The target was the hydrogenase maturation factor HypA from Clostridia.

Target sequence: MHELAVTQSILKICIDEGEKYNVKRIKKLNIKVGELTDLVPSCISYYFKIVAKDTIAEEAEINIEKIKVAITCNKCGYKGELGENNYVCPKCKGNNYKIIKGREFYLDTMEVD

Starting nanobody, numbered sequentially along the chain: EVQLLESGGGEVQPGGSLRLSCAASGFTISIYGMSWYRQAPGKQREWVSTILVDGSTHYAESVKGRFTISRDNAKNTLYLQMSSLRAEDTAVYYCAKHRGYQLGLDDNEDSMDYWGQGTLVTVKP

Structure prediction before any mutation:
Amino acid sequence: MHELAVTQSILKICIDEGEKYNVKRIKKLNIKVGELTDLVPSCISYYFKIVAKDTIAEEAEINIEKIKVAITCNKCGYKGELGENNYVCPKCKGNNYKIIKGREFYLDTMEVD
Amino acid sequence: EVQLLESGGGEVQPGGSLRLSCAASGFTISIYGMSWYRQAPGKQREWVSTILVDGSTHYAESVKGRFTISRDNAKNTLYLQMSSLRAEDTAVYYCAKHRGYQLGLDDNEDSMDYWGQGTLVTVKP
């Protein structure tokens, strides 16, 4: 996944929603990015400043929250974070679990004038 | 007020087809990610399919090639076309709306902010 293309999608959503509500200026974007997406927040922020030029989002503050991987273990019932570079349940060391956080990618909210 | 109303469930023979509908109100369906989930008796609710804001579609491996998710923006309605139905497809099917503006696939239930009441699909033995 290319961060430029992703950033252009975020901008399109912001502009479409802003025009729908006759927004004059977007102040802040709150974005959630899961650890498993491999998206780099600083790359998104960098490209956004470029693509947002001359739009209502040009001066928007970009806030990106990184969401850590969390699981529910199907074997032992552990519910919690998996830990960086860990592929097994921290409690039972099994690999039969469901990922419940870490795949997120969405624009959560935007603040406008 | 956001509402999701599923319909189209019923009894069907193995190999048969059904089309589920999810009529949405209180929001514009085309600007959010929309998903189908299902829950068989005594089992955890599981993800079935998602259509993203950009129109791309995604399926659980167990239904890939047999189920098709779609939407009709003019009717503000989400669909699930099911074919080649099997006994293991018997479940209550739920329509769900993703929170926020979904930009990538996320099949986690915690990412949904509204759910329908469900429609029962029974595939006879």
């Amino acid at each position: 996944m290319h961060e430029l293309a992703v950033t252009q999608s975020i901008l399109k959503i912001c502009i479409d929603e802003g025009e729908k509500y006759n927004v004059k200026r977007i102040k802040k974007l709150n974005i959630k990015v899961g650890e498993l997406t491999d998206l780099v927040p600083s790359c998104i922020s960098y490209y956004f400043k470029i693509v947002a030029k001359d739009t209502i989002a040009e001066e928007a503050e970009i806030n990106i929250e990184k969401i850590k991987v969390a699981i529910t273990c199907n074997k032992c019932g552990y519910k919690g974070e998996l830990g960086e570079n860990n592929y097994v349940c921290p409690k039972c060391k099994g690999n039969n679990y469901k990922i419940i956080k870490g795949r997120e990618f969405y624009l959560d909210t935007m603040e406008v004038d | 007020e956001v509402q999701l109303l599923e319909s189209g469930g019923g009894e069907v023979q193995p190999g048969g087809s059904l089309r589920l509908s999810c009529a949405a109100s209180g929001f514009t369906i085309s600007i959010y990610g929309m998903s189908w989930y299902r829950q068989a008796p005594g089992k955890q609710r599981e993800w079935v399919s998602t259509i993203l804001v950009d129109g791309s579609t995604h399926y659980a491996e167990s239904v890939k090639g047999r189920f098709t998710i779609s939407r009709d923006n003019a009717k503000n309605t989400l669909y699930l076309q099911m074919s080649s139905l099997r006994a293991e497809d018997t479940a209550v099917y739920y329509c769900a709306k993703h929170r926020g503006y979904q930009l990538g696939l996320d099949d986690n239930e915690d990412s949904m902010d509204y759910w329908g009441q469900g429609t029962l699909v029974t595939v006879k033995p």

All the structures and binding effects that follow were computed, not measured.

## Trial 1: positions 101 and 103

We began in the binder's CDR3 loop with p.Tyr101Glu + p.Leu103Tyr, and predicted affinity fell. One substitution traded an aromatic ring for a negative charge, and the other replaced leucine with a bulkier ring. Neither this variant nor the starting design could be placed reliably on HypA, so contacts offered no explanation. The starting design remained the current lead.

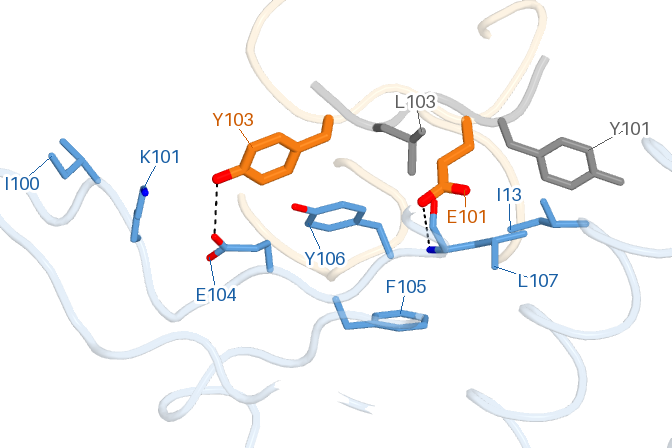
Here p.Tyr101Glu + p.Leu103Tyr appears near target Ile13, Phe105 and Tyr106, with the old binder laid onto the new pose, old side chains gray, new ones orange and target residues blue. In every panel, a dashed line is a polar contact in that particular model; the discussion ignores those that don't recur across predictions.

## Trial 2: positions 104 and 110

With p.Gly104Leu + p.Asp110Glu, also in CDR3, predicted binding was improved, and a well-defined complex emerged. Binder Leu104 rested against target Thr37 and Phe105, while binder Glu110 lay against target Ile100 and formed a salt bridge with target Lys79. Leucine offered hydrophobic surface that glycine lacked, and glutamate reached farther than aspartate; either could have helped. This became the current lead.

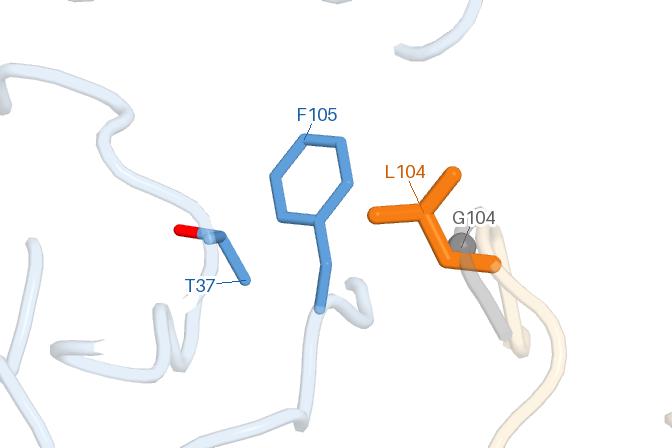
The p.Gly104Leu substitution beside target Thr37 and Phe105.

## Trial 3: positions 99 and 103

Next came p.Arg99Phe + p.Leu103Trp, and predicted affinity fell sharply. In the current lead, CDR3 Arg99 leaned on target Tyr106. Binder Leu103 nestled between the target's helix, at Ser9, Ile10 and Ile13, and its strand, at Phe105 and Tyr106, sharing a backbone hydrogen bond with Phe105. The variant had no dependable pose. Tryptophan may have overfilled that space, though losing arginine could also have mattered.

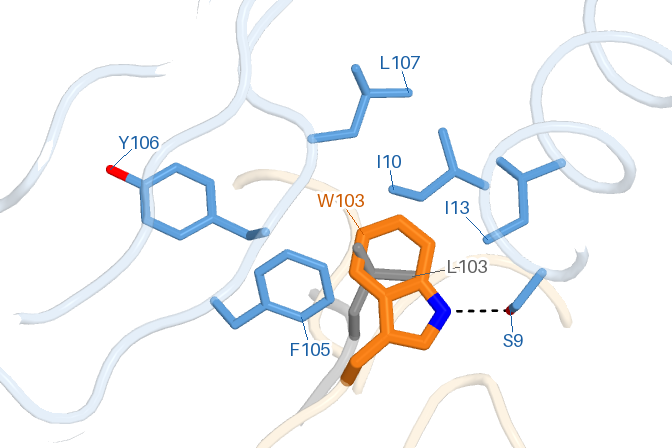
The p.Leu103Trp substitution with target Ser9, Ile10, Ile13 and Phe105.

## Trial 4: positions 103 and 110

What about p.Leu103Met + p.Glu110Met? Predicted binding was greatly reduced, and the binder's placement became uncertain. Methionine kept binder position 103 hydrophobic but lacked leucine's branched shape, and at 110 it removed the charge that had paired with target Lys79. We could not separate those effects.

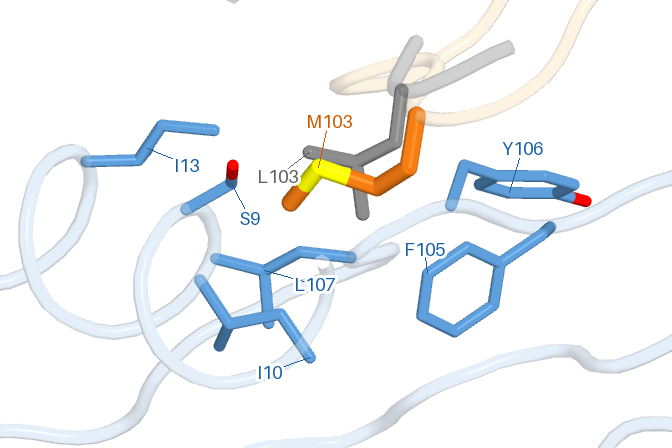
A view of p.Leu103Met with target Ile10, Ile13, Phe105 and Tyr106.

## Trial 5: positions 32 and 106

After p.Tyr32Arg + p.Asp106Val, predicted affinity rose. Binder position 32, in CDR1, made no lasting contact with either side chain. In CDR3, Asp106 had only grazed target Glu104, whereas Val106 settled against it, plausibly because two negative charges no longer repelled each other.

Elsewhere, binder Gln102 took over from Leu103 in touching target Tyr106. Binder Asn108 lost its packing against target Ile100 and its hydrogen bond to the backbone of target Ile99. Both substitutions entered the current lead, their separate contributions unknown.

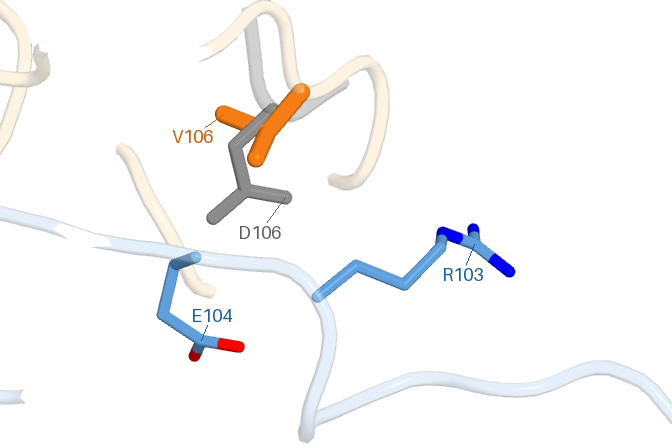
The p.Asp106Val substitution next to target Arg103 and Glu104.

## Trial 6: positions 99 and 102

The pair p.Arg99Lys + p.Gln102Tyr left predicted binding essentially unchanged. Binder Lys99 did not keep arginine's contact with target Tyr106, but binder Tyr102 touched both that residue and target Glu104. Binder Asn108 also lost a hydrogen bond to the backbone of target Ile100. Gains and losses may have cancelled, and the current lead stayed.

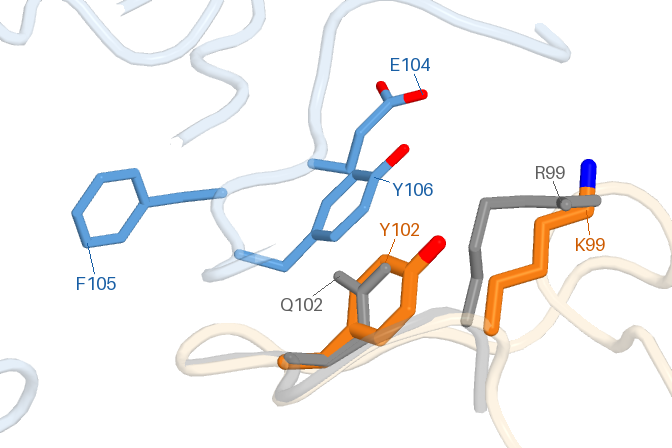
The p.Arg99Lys + p.Gln102Tyr pair with target Glu104, Phe105 and Tyr106.

## Trial 7: positions 100 and 101

With p.Gly100Ala + p.Tyr101Phe, predicted affinity fell steeply. Binder Gly100 had brushed target Tyr106, Leu107 and Asp108. Its CDR3 neighbour Tyr101 had packed against target Ile13, Glu17 and Leu107, hydrogen-bonding to Glu17 and pairing backbones with Leu107. Notice how little changed: a methyl group added and a hydroxyl removed. Yet no reliable pose survived, perhaps through crowding, loss of the bond to Glu17, or both.

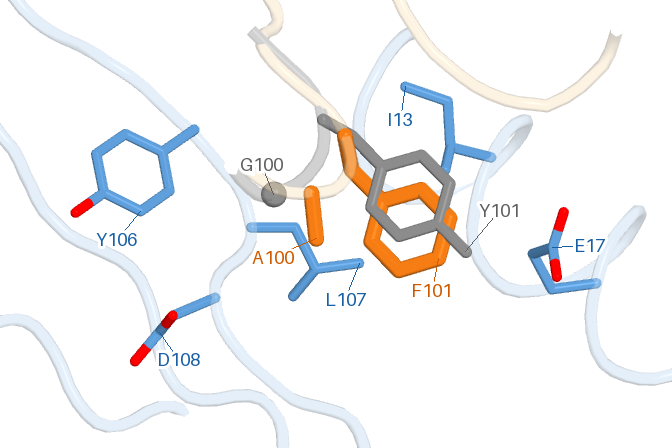
A view of p.Gly100Ala + p.Tyr101Phe with target Ile13, Glu17 and Leu107.

## Trial 8: positions 101 and 103

Then came p.Tyr101Ile + p.Leu103Met, for which predicted binding was strongly reduced. Binder Tyr101 and Leu103 had each linked the target's helix to its strand, and without them the complex was poorly defined. Isoleucine offered neither a ring nor a hydroxyl for target Glu17. Methionine had now featured in two large losses, though never alone.

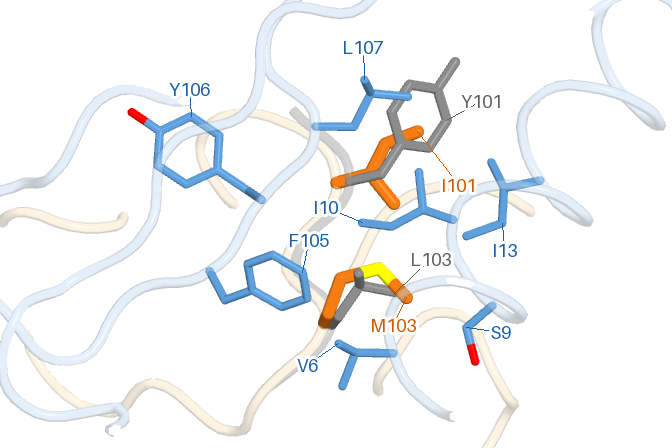
The p.Tyr101Ile + p.Leu103Met pair near target Ile10, Ile13, Phe105 and Leu107.

## Trial 9: positions 99 and 110

Under p.Arg99Gly + p.Glu110Asp, predicted affinity fell a long way. In the current lead, binder Arg99 touched target Tyr106, and binder Glu110 touched target Ile100, by now without its salt bridge. The variant could not be positioned with confidence. Glycine may have loosened the loop, and aspartate may have been too short to pack well.

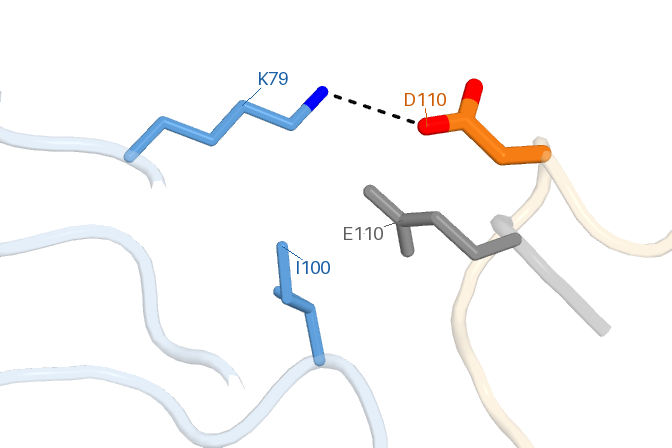
The p.Glu110Asp substitution with target Lys79 and Ile100.

## Trial 10: positions 104 and 110

The substitutions p.Leu104Gly + p.Glu110Asp restored two starting residues, and predicted binding was greatly reduced. Binder Gly104 lost target Thr37 and only skimmed Phe105, while binder Asp110 merely grazed target Ile100 and Lys101. New contacts from binder Leu103 to target Ile13 and binder Asn108 to target Ile100 did not compensate. This supported the longer side chains as a pair, without telling us which mattered more.

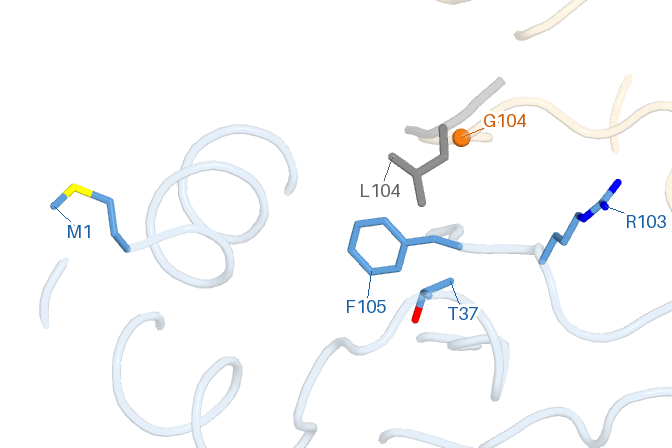
A view of p.Leu104Gly with target Thr37, Arg103 and Phe105.

## Trial 11: positions 100 and 102

How did p.Gly100Val + p.Gln102Trp fare? Predicted affinity fell sharply, leaving no trustworthy pose. Binder Gly100 and Gln102 had both sat beside target Tyr106. Extra bulk there might have disturbed the neighbouring backbone hydrogen bonds, but we had no new contacts with which to check.

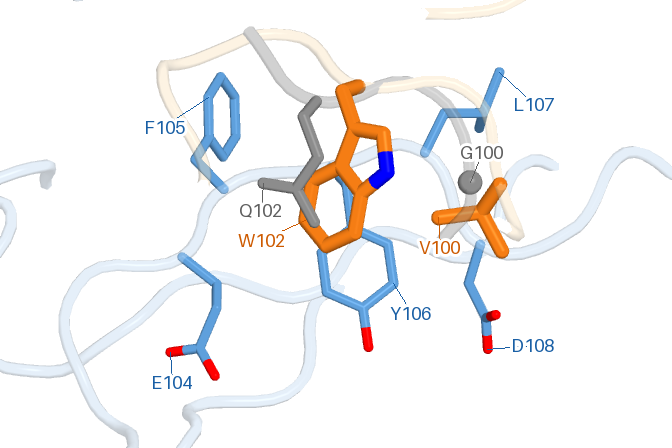
The p.Gly100Val + p.Gln102Trp pair along target Glu104 through Asp108.

## Trial 12: positions 100 and 103

With p.Gly100His + p.Leu103Ile, predicted binding was reduced. Binder His100 packed against target Tyr106, and binder Ile103 kept leucine's contacts while adding target Val6, Ser9 and Ile13. Binder Ile31 and Val53 also reached target Asp16 and Lys12, respectively.

However, binder Arg99 left target Tyr106, binder Tyr101 stopped packing against target Leu107, and binder Asn108 lost its hydrogen bond to target Ile100. The displaced interactions may have been worth more than the new ones.

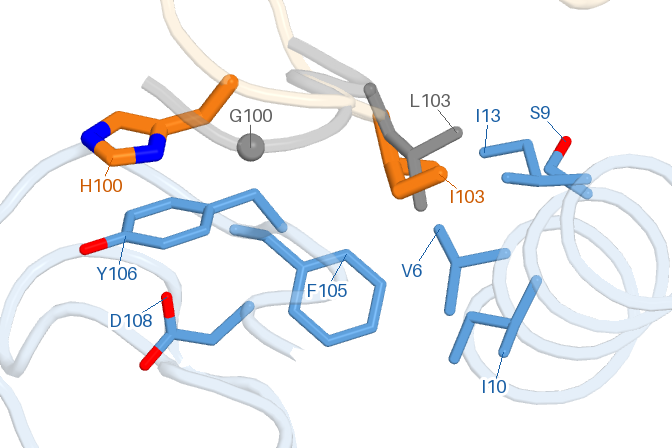
A view of p.Gly100His + p.Leu103Ile with target Val6, Ile10, Ile13 and Tyr106.

## Trial 13: positions 28 and 98

Next came p.Thr28Ser + p.His98Tyr, and predicted affinity rose. In CDR1, Ser28 gave up threonine's hydrogen bond to target Lys20, while CDR3 position 98 made no persistent contact before or after. Those contacts did not explain the gain.

Farther along, binder Gln102 gained packing against target Glu104 and a hydrogen bond to the backbone of target Phe105, and binder Val106 reached target Arg103. An indirect adjustment of the loop was therefore plausible. Both substitutions joined the current lead.

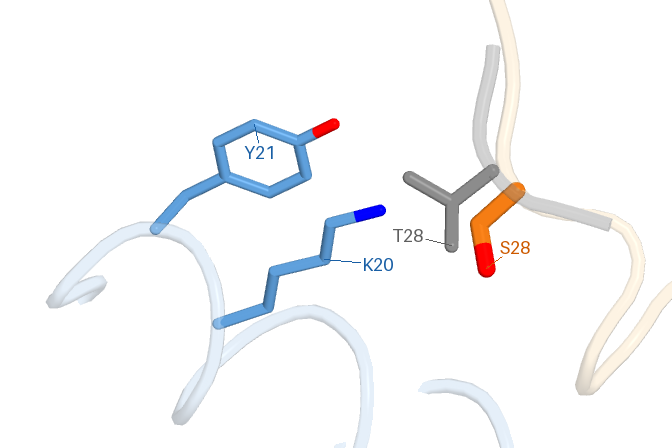
The p.Thr28Ser substitution beside target Lys20 and Tyr21.

## Trial 14: positions 31 and 106

After p.Ile31Tyr + p.Val106Gln, predicted affinity fell. CDR1 Ile31 had touched target Glu17; Tyr31 instead packed against and hydrogen-bonded to target Asp16. Binder Gln106 kept valine's contacts and added a hydrogen bond to the backbone of target Arg103, and binder Glu110 regained its salt bridge with target Lys79. But binder Gln102 lost its newly acquired interactions. That loss, or the cost of stripping water from polar groups, may have outweighed the additions.

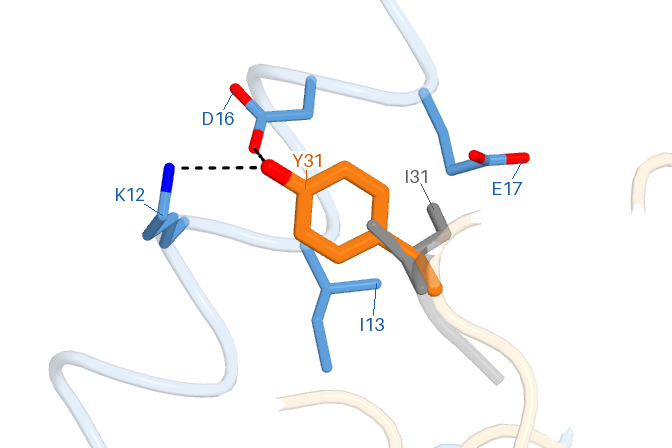
The p.Ile31Tyr substitution with target Lys12, Ile13, Asp16 and Glu17.

## Trial 15: positions 102 and 103

For p.Gln102Phe + p.Leu103Val, predicted binding was strongly reduced. Binder Phe102 lay along target Glu104, Phe105 and Tyr106, but could not supply glutamine's hydrogen bond. Binder Val103 kept its packing and backbone bond with target Phe105, yet touched target Ser9 in place of Ile10. Either the missing polar contact or the shorter hydrophobic reach could have been costly.

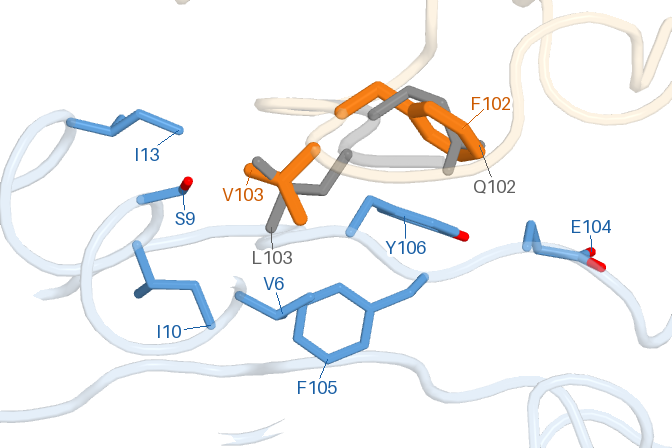
The p.Gln102Phe + p.Leu103Val pair near target Ser9, Ile10, Phe105 and Tyr106.

## Trial 16: positions 108 and 110

With p.Asn108Val + p.Glu110Thr, predicted binding was about unchanged. In CDR3, Val108 rested on target Ile100 as asparagine had, while Thr110 exchanged glutamate's packing for a hydrogen bond to that residue's backbone. This edge of the interface apparently accepted more than one arrangement. Neither substitution was kept.

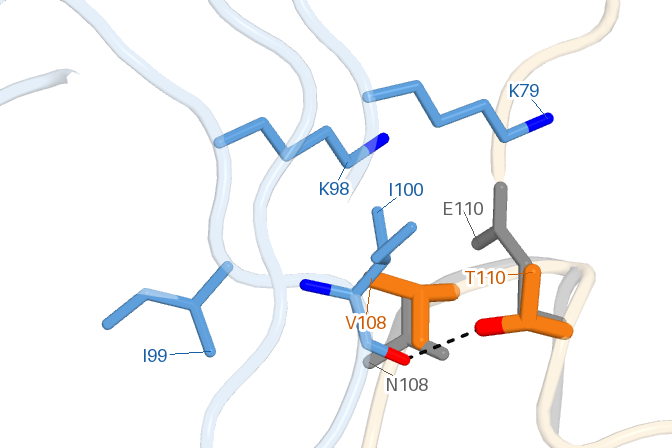
A view of p.Asn108Val + p.Glu110Thr with target Lys79, Ile99 and Ile100.

## What the predictions favored

The best design came from trial 13 and carried p.Thr28Ser + p.Tyr32Arg + p.His98Tyr + p.Gly104Leu + p.Asp106Val + p.Asp110Glu. Its predicted binding was greatly improved over the start, and its interface was modelled with confidence.

Final sequence: EVQLLESGGGEVQPGGSLRLSCAASGFSISIRGMSWYRQAPGKQREWVSTILVDGSTHYAESVKGRFTISRDNAKNTLYLQMSSLRAEDTAVYYCAKYRGYQLLLVDNEESMDYWGQGTLVTVKP

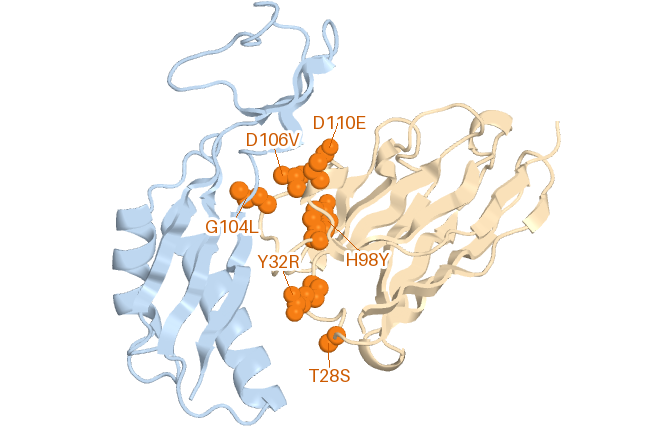
The whole final complex, with the target pale blue, the binder pale orange and side chains that differ from the start as orange spheres.

So what did HypA want from a binder? Because substitutions came in pairs, each preference was an inference. The predictions favored a CDR3 running alongside the target strand, with binder positions 101 and 103 hydrogen-bonded backbone to backbone with target Leu107 and Phe105. Tyrosine suited 101, covering target Ile13, Leu107 and Met110 and bonding to Glu17. Glutamine suited 102, with a hydrogen bond to the target backbone, and leucine suited 103, reaching target Ile10.

Around that core, the predictions favored hydrophobic binder Leu104 against target Thr37 and Phe105, and small, uncharged binder Val106 against target Arg103 and Glu104. Binder Arg99 met target Tyr106, and binder Ile31 met target Glu17. Binder positions 108 and 110 allowed some variety, provided they still engaged target Ile100.

The changes to avoid, on these predictions, were replacing binder Gly100, Tyr101 or Leu103, and returning 104 and 110 together to glycine and aspartate. Extra contacts did not raise predicted affinity when they came at the expense of the core.